Student: The target is a Fic family protein from Halorhabdus: MDTDDDLPTVEDVHTIHDEISETYDLKYPGVRDRFADEKVKQLLEKAREYDDDFRRAAVILRKLPSLHVFEDGNKRTAYLVVVEYLDRRNLEPAKSGEVVERVMRCRKRFSVEEIAEWLEDGSIDEDRLREE

The starting binder is this nanobody, with residues numbered sequentially along each chain: QVQLQESGGGLVQPGGSLRLSCAASGRTISDYHGSWFRQAPGKEREFVAVAKRYRGRTFYADSVQGRFTVSRDDAKNTVYLQMNSLKPEDTAVYYCAIGRDWNYENLLPYWGQGTQVTVSA

Predicted complex (target, then binder):
């Protein structure tokens, strides 16, 4: 059994977003883009092409919010999808807390590799976080 | 909906022990990490400990490492916090939370109402 069974699914993305919507002041998920599930599938297949858990997580973290699957909560959903994936792999992000929100806001300033390094050991260029 | 109910708080002398329980209903905790937070008067809420969803893993704030033990019983849908060698600095309202993250409160959807722990002579 290879690692493909542990990758997040489209169902995982929706389930995690639903949980966020139940407890926070988010609207119930209306799918903003009716082709959203196909876009998510394509992103997950792209992430599968990487052979490293942190790079797979980084692709998802960087790109999933930009698909605008939901009306609200896209960044938070993407981060929690990544946390779920890494946990399935017996891994966790190296950093937690408020810095997560800063990195998510600035994610496009970083390559997949740079985000993977941040997930793995917490290394990130602080100057690019300040320029949000 | 999801309800978390903490119990086991109270008044205890320094050096004493307490065991907190967090019983969940409405969702099965096996899908989530079970975390404890605390809030002392005049302070922000802070992470204490997590019983992670997988493989019996646990993690603790530095201030409680070696004194507190977090555990879970998924069959009873309950998370526990054993607090030993209690200090006045441990005085706080203790909250249980479950979610897919574990130490950042803005990412934890489900919370209990809290139970008071007071450590004084």

Tutor: All structures and binding changes here are computed predictions, unconfirmed by measurement.

Student: What does Glu105Pro do? This CDR3 glutamate only grazes the target's Tyr24.

Tutor: Predicted affinity rises, so this candidate becomes the baseline. Proline also just grazes Tyr24, but the binder's Lys52 and Arg57 gain salt bridges to target Asp87 and Glu92 respectively, and its Phe59 settles against Glu92. Proline may stiffen the loop in a useful shape.

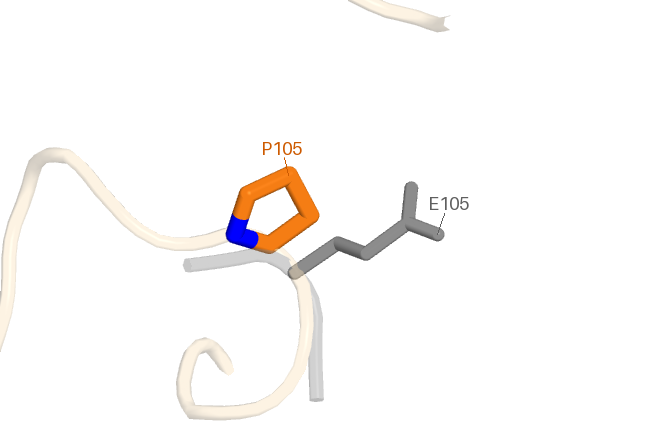
Glu105Pro is shown with the old side chain gray and the new one orange; target residues, blue in other close-ups, are too distant to be drawn. Throughout, dashed lines are the polar contacts of just the one model drawn; the text goes by what most predictions agree on, which may be fewer bonds.

Student: And Arg55Tyr, in CDR2? The arginine hydrogen-bonds to the backbone of target Arg88 and rests against Asn90.

Tutor: It is predicted to strengthen binding and joins the baseline. Tyrosine keeps both contacts and also lies against Arg88, although binder Leu107 loses a backbone hydrogen bond to target Tyr24. The ring probably offers a broader packing surface.

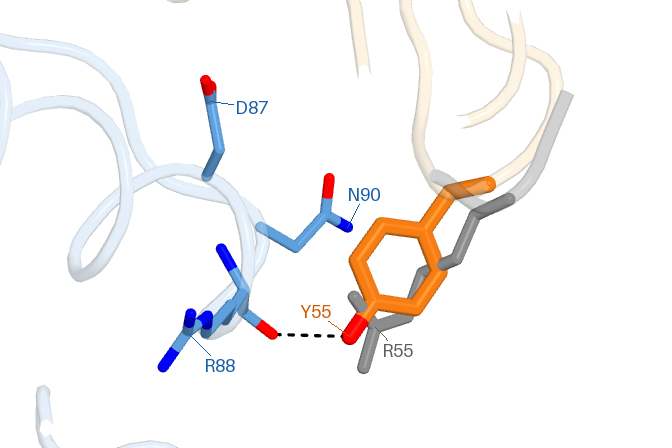
Arg55Tyr is shown with target Asp87, Arg88 and Asn90.

Student: What about Gly99Ile + Asn103Arg + Pro109Ala in CDR3? Gly99 has no lasting target contact, Asn103 hydrogen-bonds to target Ser96, and Pro109 meets target Thr23 through packing and a backbone hydrogen bond.

Tutor: Predicted affinity is higher, and all three are carried forward. Arg103 hydrogen-bonds to the backbone of target Pro93 and leans on Ser96, while Ile99 and Ala109 make no consistent contact. Binder Asp101 gains hydrogen bonds to target Tyr79 and Ser96, and binder Leu107 recovers its backbone bond, though the binder's His33 and Arg57 lose contacts. CDR3 may be better seated, but no single mutation can take the credit.

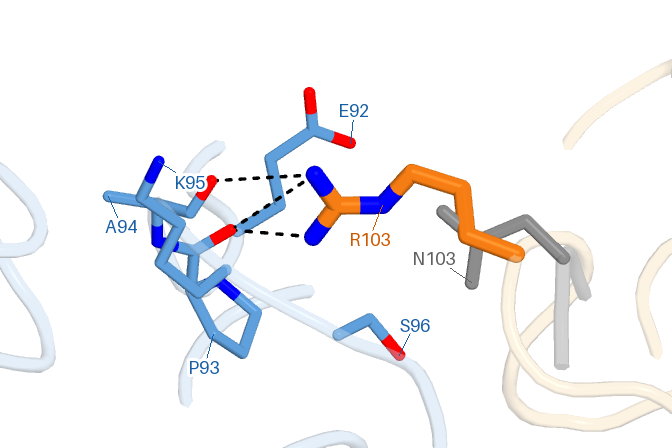
Asn103Arg appears beside the target stretch from Glu92 to Ser96.

Student: How does Leu108Arg fare? This CDR3 leucine nestles against target Glu19, Ile20 and Leu80.

Tutor: Predicted affinity falls sharply, so the baseline stands. The candidate has no reliable modelled position, leaving its contacts unknown. A charged side chain probably suits the greasy Ile20 and Leu80 poorly, even with Glu19 nearby.

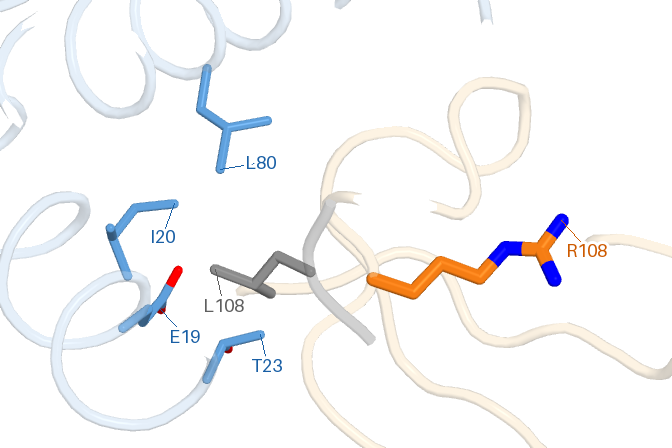
Leu108Arg is shown with target Glu19, Ile20, Thr23 and Leu80.

Student: What of Lys52Gly + Arg57Gln + Leu107Tyr? In CDR2, Lys52 forms salt bridges with target Asp87 and Glu92, and Arg57 hydrogen-bonds to Asn90. In CDR3, Leu107 packs against target Arg76, Tyr79 and Leu80, besides its backbone bond to Tyr24.

Tutor: Together they are expected to hurt badly, and none is kept. The binder cannot be placed with confidence. Lost salt bridges or crowding by the larger ring could be responsible, but the effects cannot be separated.

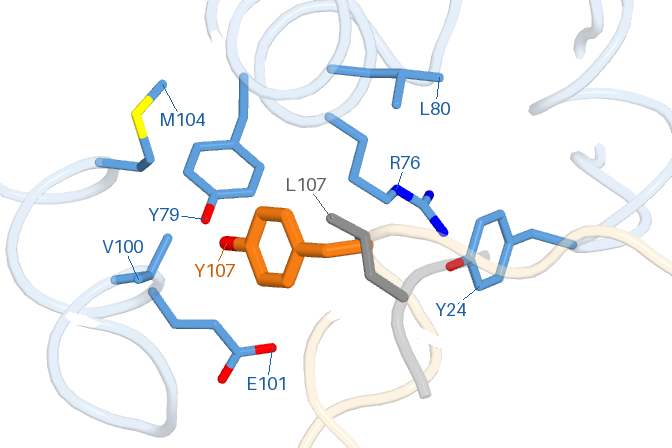
Leu107Tyr is drawn among target residues including Tyr24, Arg76, Tyr79 and Leu80.

Student: And Tyr32Trp + Tyr54Phe + Leu108Arg? Tyr32 in CDR1 touches and hydrogen-bonds to target Glu19. Tyr54 in CDR2 hydrogen-bonds to target Glu84 and lies against Asp87 and Arg88. Leu108 covers target Glu19, Ile20 and Leu80.

Tutor: Predicted affinity is far lower than the baseline's, and no dependable complex emerges. Leu108Arg did similar damage alone and may suffice to explain this, so we learn little about the aromatic swaps.

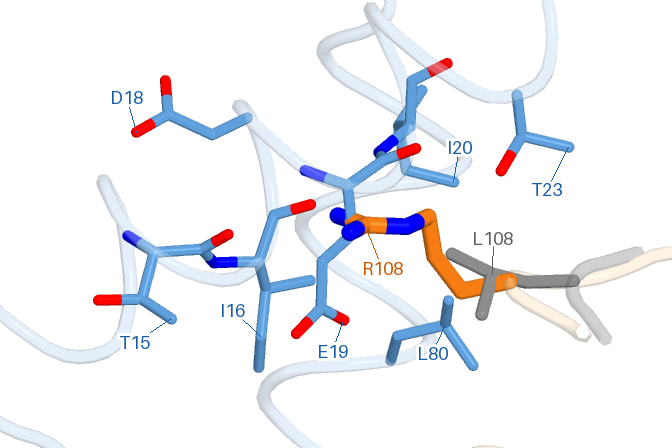
Leu108Arg is laid onto the earlier design's pose, near target residues including Glu19, Ile20 and Leu80.

Student: What happens with Tyr104Gln? This CDR3 tyrosine lies along target Gly97, Glu98 and Glu101, hydrogen-bonding to Glu101.

Tutor: It is predicted to weaken binding, so tyrosine stays. Glutamine hydrogen-bonds to target Tyr79 and the Gly97 backbone and touches Val100, while binder Asp101 loses its bond to target Ser96. The new polar contacts apparently cannot make up for the ring's broad coverage.

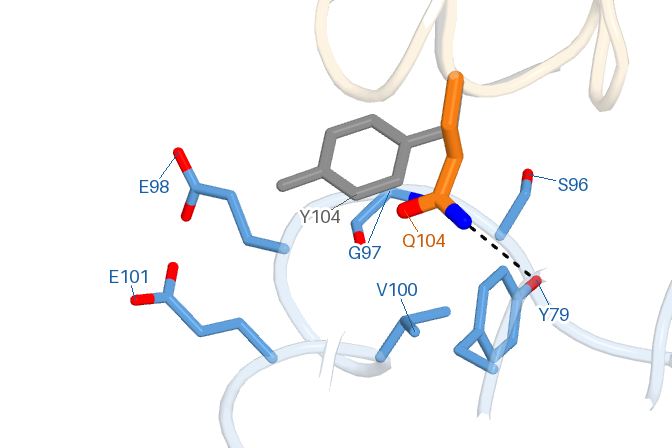
Tyr104Gln is shown with target Tyr79, Ser96, Gly97, Glu98, Val100 and Glu101.

Student: How about Asp101Lys, where the CDR3 aspartate hydrogen-bonds to target Tyr79 and Ser96?

Tutor: That is predicted to impair binding severely, and the baseline is unchanged. Its contacts are too uncertain to describe. Lysine is longer and cannot accept hydrogen bonds with its side chain, so it probably cannot partner those residues as aspartate does.

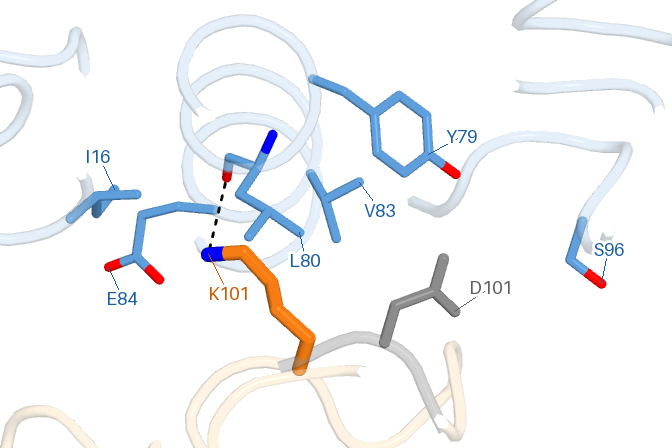
Asp101Lys appears with target residues including Tyr79, Glu84 and Ser96.

Student: What does Leu107Gly do? The leucine has its backbone bond to target Tyr24 and sits against Arg76, Tyr79 and Leu80.

Tutor: Predicted affinity falls steeply, so leucine remains. Glycine merely brushes Tyr24, and binder Tyr104 loses its hold on target Glu98 and Glu101. A new salt bridge from binder Arg103 to target Glu92 does not compensate. The leucine seems to anchor this part of CDR3.

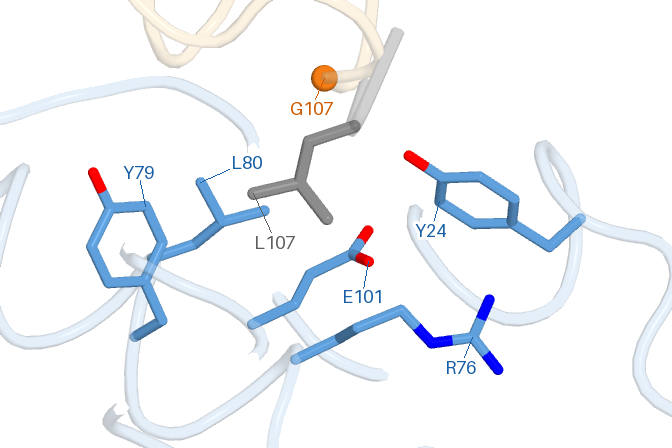
Leu107Gly is shown with target Tyr24, Arg76, Tyr79, Leu80 and Glu101.

Student: And Arg57Lys, at the CDR2 arginine that hydrogen-bonds to target Asn90?

Tutor: Predicted affinity is essentially unchanged, and the baseline keeps arginine. Lysine makes the same bond, suggesting that either long, positive donor serves here.

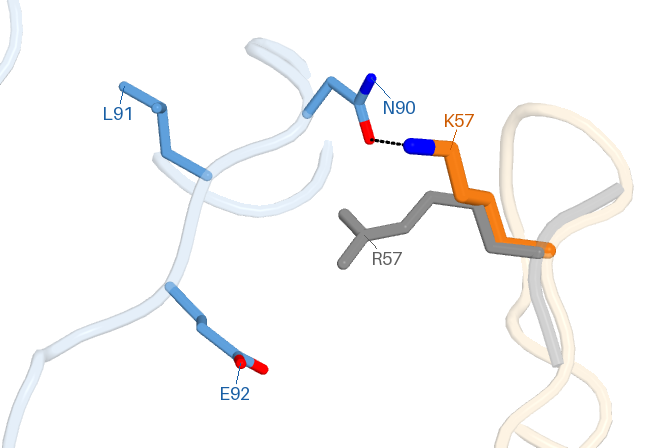
Arg57Lys appears beside target Asn90, Leu91 and Glu92.

Student: What about Tyr54Arg + Leu107Gly + Tyr110Arg? Tyr54 contacts target Glu84, Asp87 and Arg88, and Leu107 contacts target Tyr24, Arg76, Tyr79 and Leu80. Tyr110, in CDR3, skims target Glu19, Glu22 and Thr23.

Tutor: This candidate is predicted to weaken binding greatly and is set aside. Arg54 forms salt bridges with Glu84 and Asp87 but sits against the like-charged Arg88. Gly107 keeps only the backbone bond, Arg110 hardly reaches the target, and binder His33 loses its hydrogen bond to Asp87. Given its effect alone, Leu107Gly could account for the drop, perhaps with added repulsion at position 54.

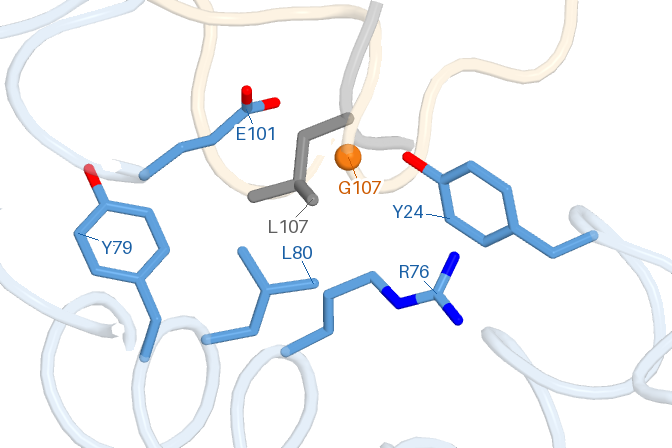
This candidate's Leu107Gly is drawn with target Tyr24, Arg76, Tyr79, Leu80 and Glu101.

Student: How does Tyr110Phe compare, given the tyrosine's glancing contact with target Glu19, Glu22 and Thr23?

Tutor: It is expected neither to help nor to hurt appreciably, so tyrosine stays. Phenylalanine rests against Glu19, and binder Arg57 regains its salt bridge to target Glu92. The hydroxyl appears dispensable, though the contacts do not explain why these gains bring no benefit.

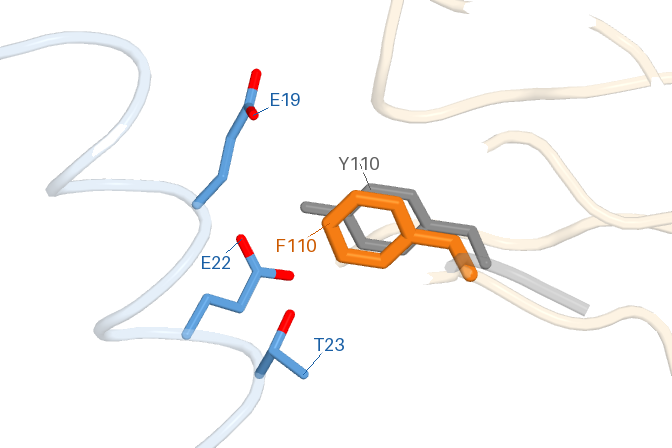
Tyr110Phe is shown with target Glu19, Glu22 and Thr23.

Student: And Arg103Met? The arginine hydrogen-bonds to the target's Pro93 backbone and leans on Ser96.

Tutor: Predicted affinity is much lower, so arginine is retained. The modelled arrangement is unreliable, but methionine's side chain cannot donate that hydrogen bond. Since the earlier asparagine also bonded to this target loop, a polar group may matter here.

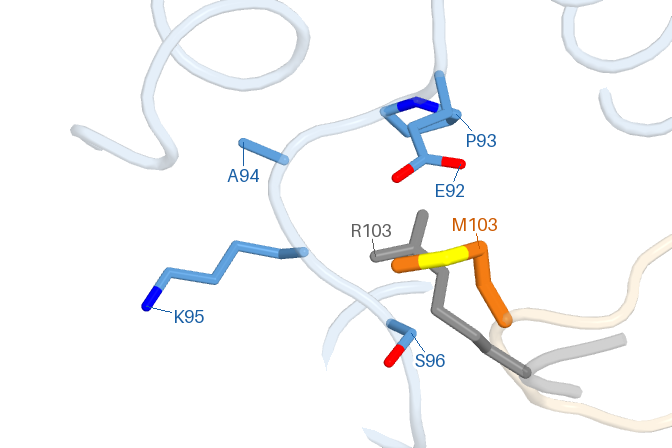
Arg103Met appears beside the target stretch from Glu92 to Ser96.

Student: What does Arg53Glu do? This CDR2 arginine forms a salt bridge with target Glu84.

Tutor: It is expected to hurt greatly, and the baseline holds. No trustworthy placement is found. Reversing the charge probably turns attraction to Glu84 into repulsion.

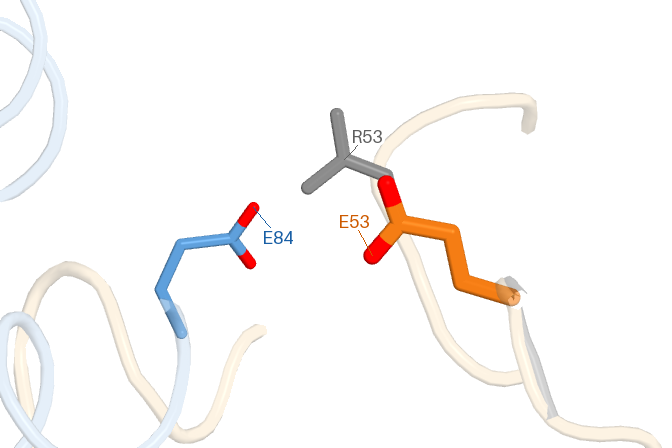
Arg53Glu is laid onto the earlier design's pose, beside target Glu84.

Student: What about His33Asn + Tyr55Asn + Leu107Glu? His33 in CDR1 hydrogen-bonds to target Asp87, Tyr55 engages target Arg88 and Asn90, and Leu107 meets target Tyr24, Arg76, Tyr79 and Leu80.

Tutor: The combination is predicted to impair binding heavily and is not adopted. How it would sit is unclear. Glutamate puts a charge where leucine packed, and Asn55 gives up a favorable ring. Both are plausible causes, but no mutation is isolated.

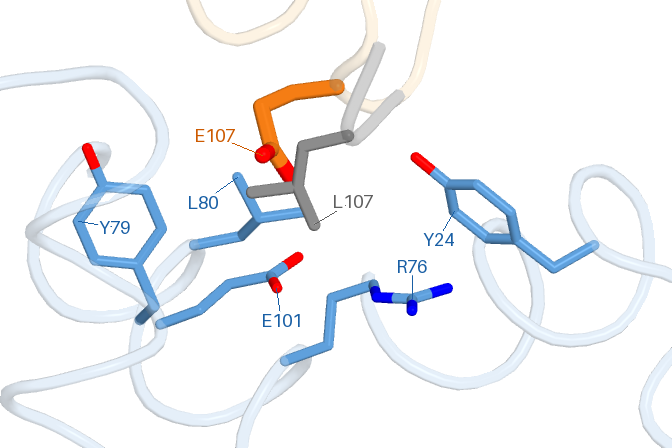
Leu107Glu is shown with target Tyr24, Arg76, Tyr79, Leu80 and Glu101.

Student: Which design comes out best overall?

Tutor: The baseline carrying Arg55Tyr + Gly99Ile + Asn103Arg + Glu105Pro + Pro109Ala. Its predicted affinity is far higher than the starting nanobody's, and its interface is modelled with confidence. Its sequence is: QVQLQESGGGLVQPGGSLRLSCAASGRTISDYHGSWFRQAPGKEREFVAVAKRYYGRTFYADSVQGRFTVSRDDAKNTVYLQMNSLKPEDTAVYYCAIIRDWRYPNLLAYWGQGTQVTVSA

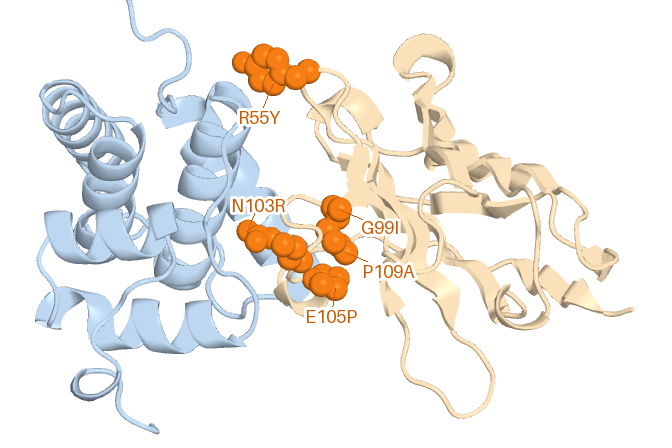
The whole final complex is shown with the target pale blue, the binder pale orange and the side chains that differ from the start as orange spheres.

Student: So what does this target want from a binder?

Tutor: The predictions favor a hydrophobic anchor in CDR3, with the binder's Leu107 and Leu108 against the target helices around Ile20, Tyr79 and Leu80. They also favor positive side chains facing the target's acids: binder Arg53 pairs with Glu84, Lys52 with Asp87 and Glu92, Arg27 with Glu19 and Glu22, and Arg100 with Glu19 and Glu84. Of those four, only Arg53 is probed by a single mutation.

Elsewhere on the binder, they favor tyrosine rings at 55 and 104, proline at 105, a short hydrogen-bond acceptor at 101 and a donor such as arginine at 103. Lysine at 57 and phenylalanine at 110 are tolerated. They argue against removing the side chain at 107, putting arginine at 108, reversing the charge at 53 or 101, or giving up the polar group at 103 or the ring at 104.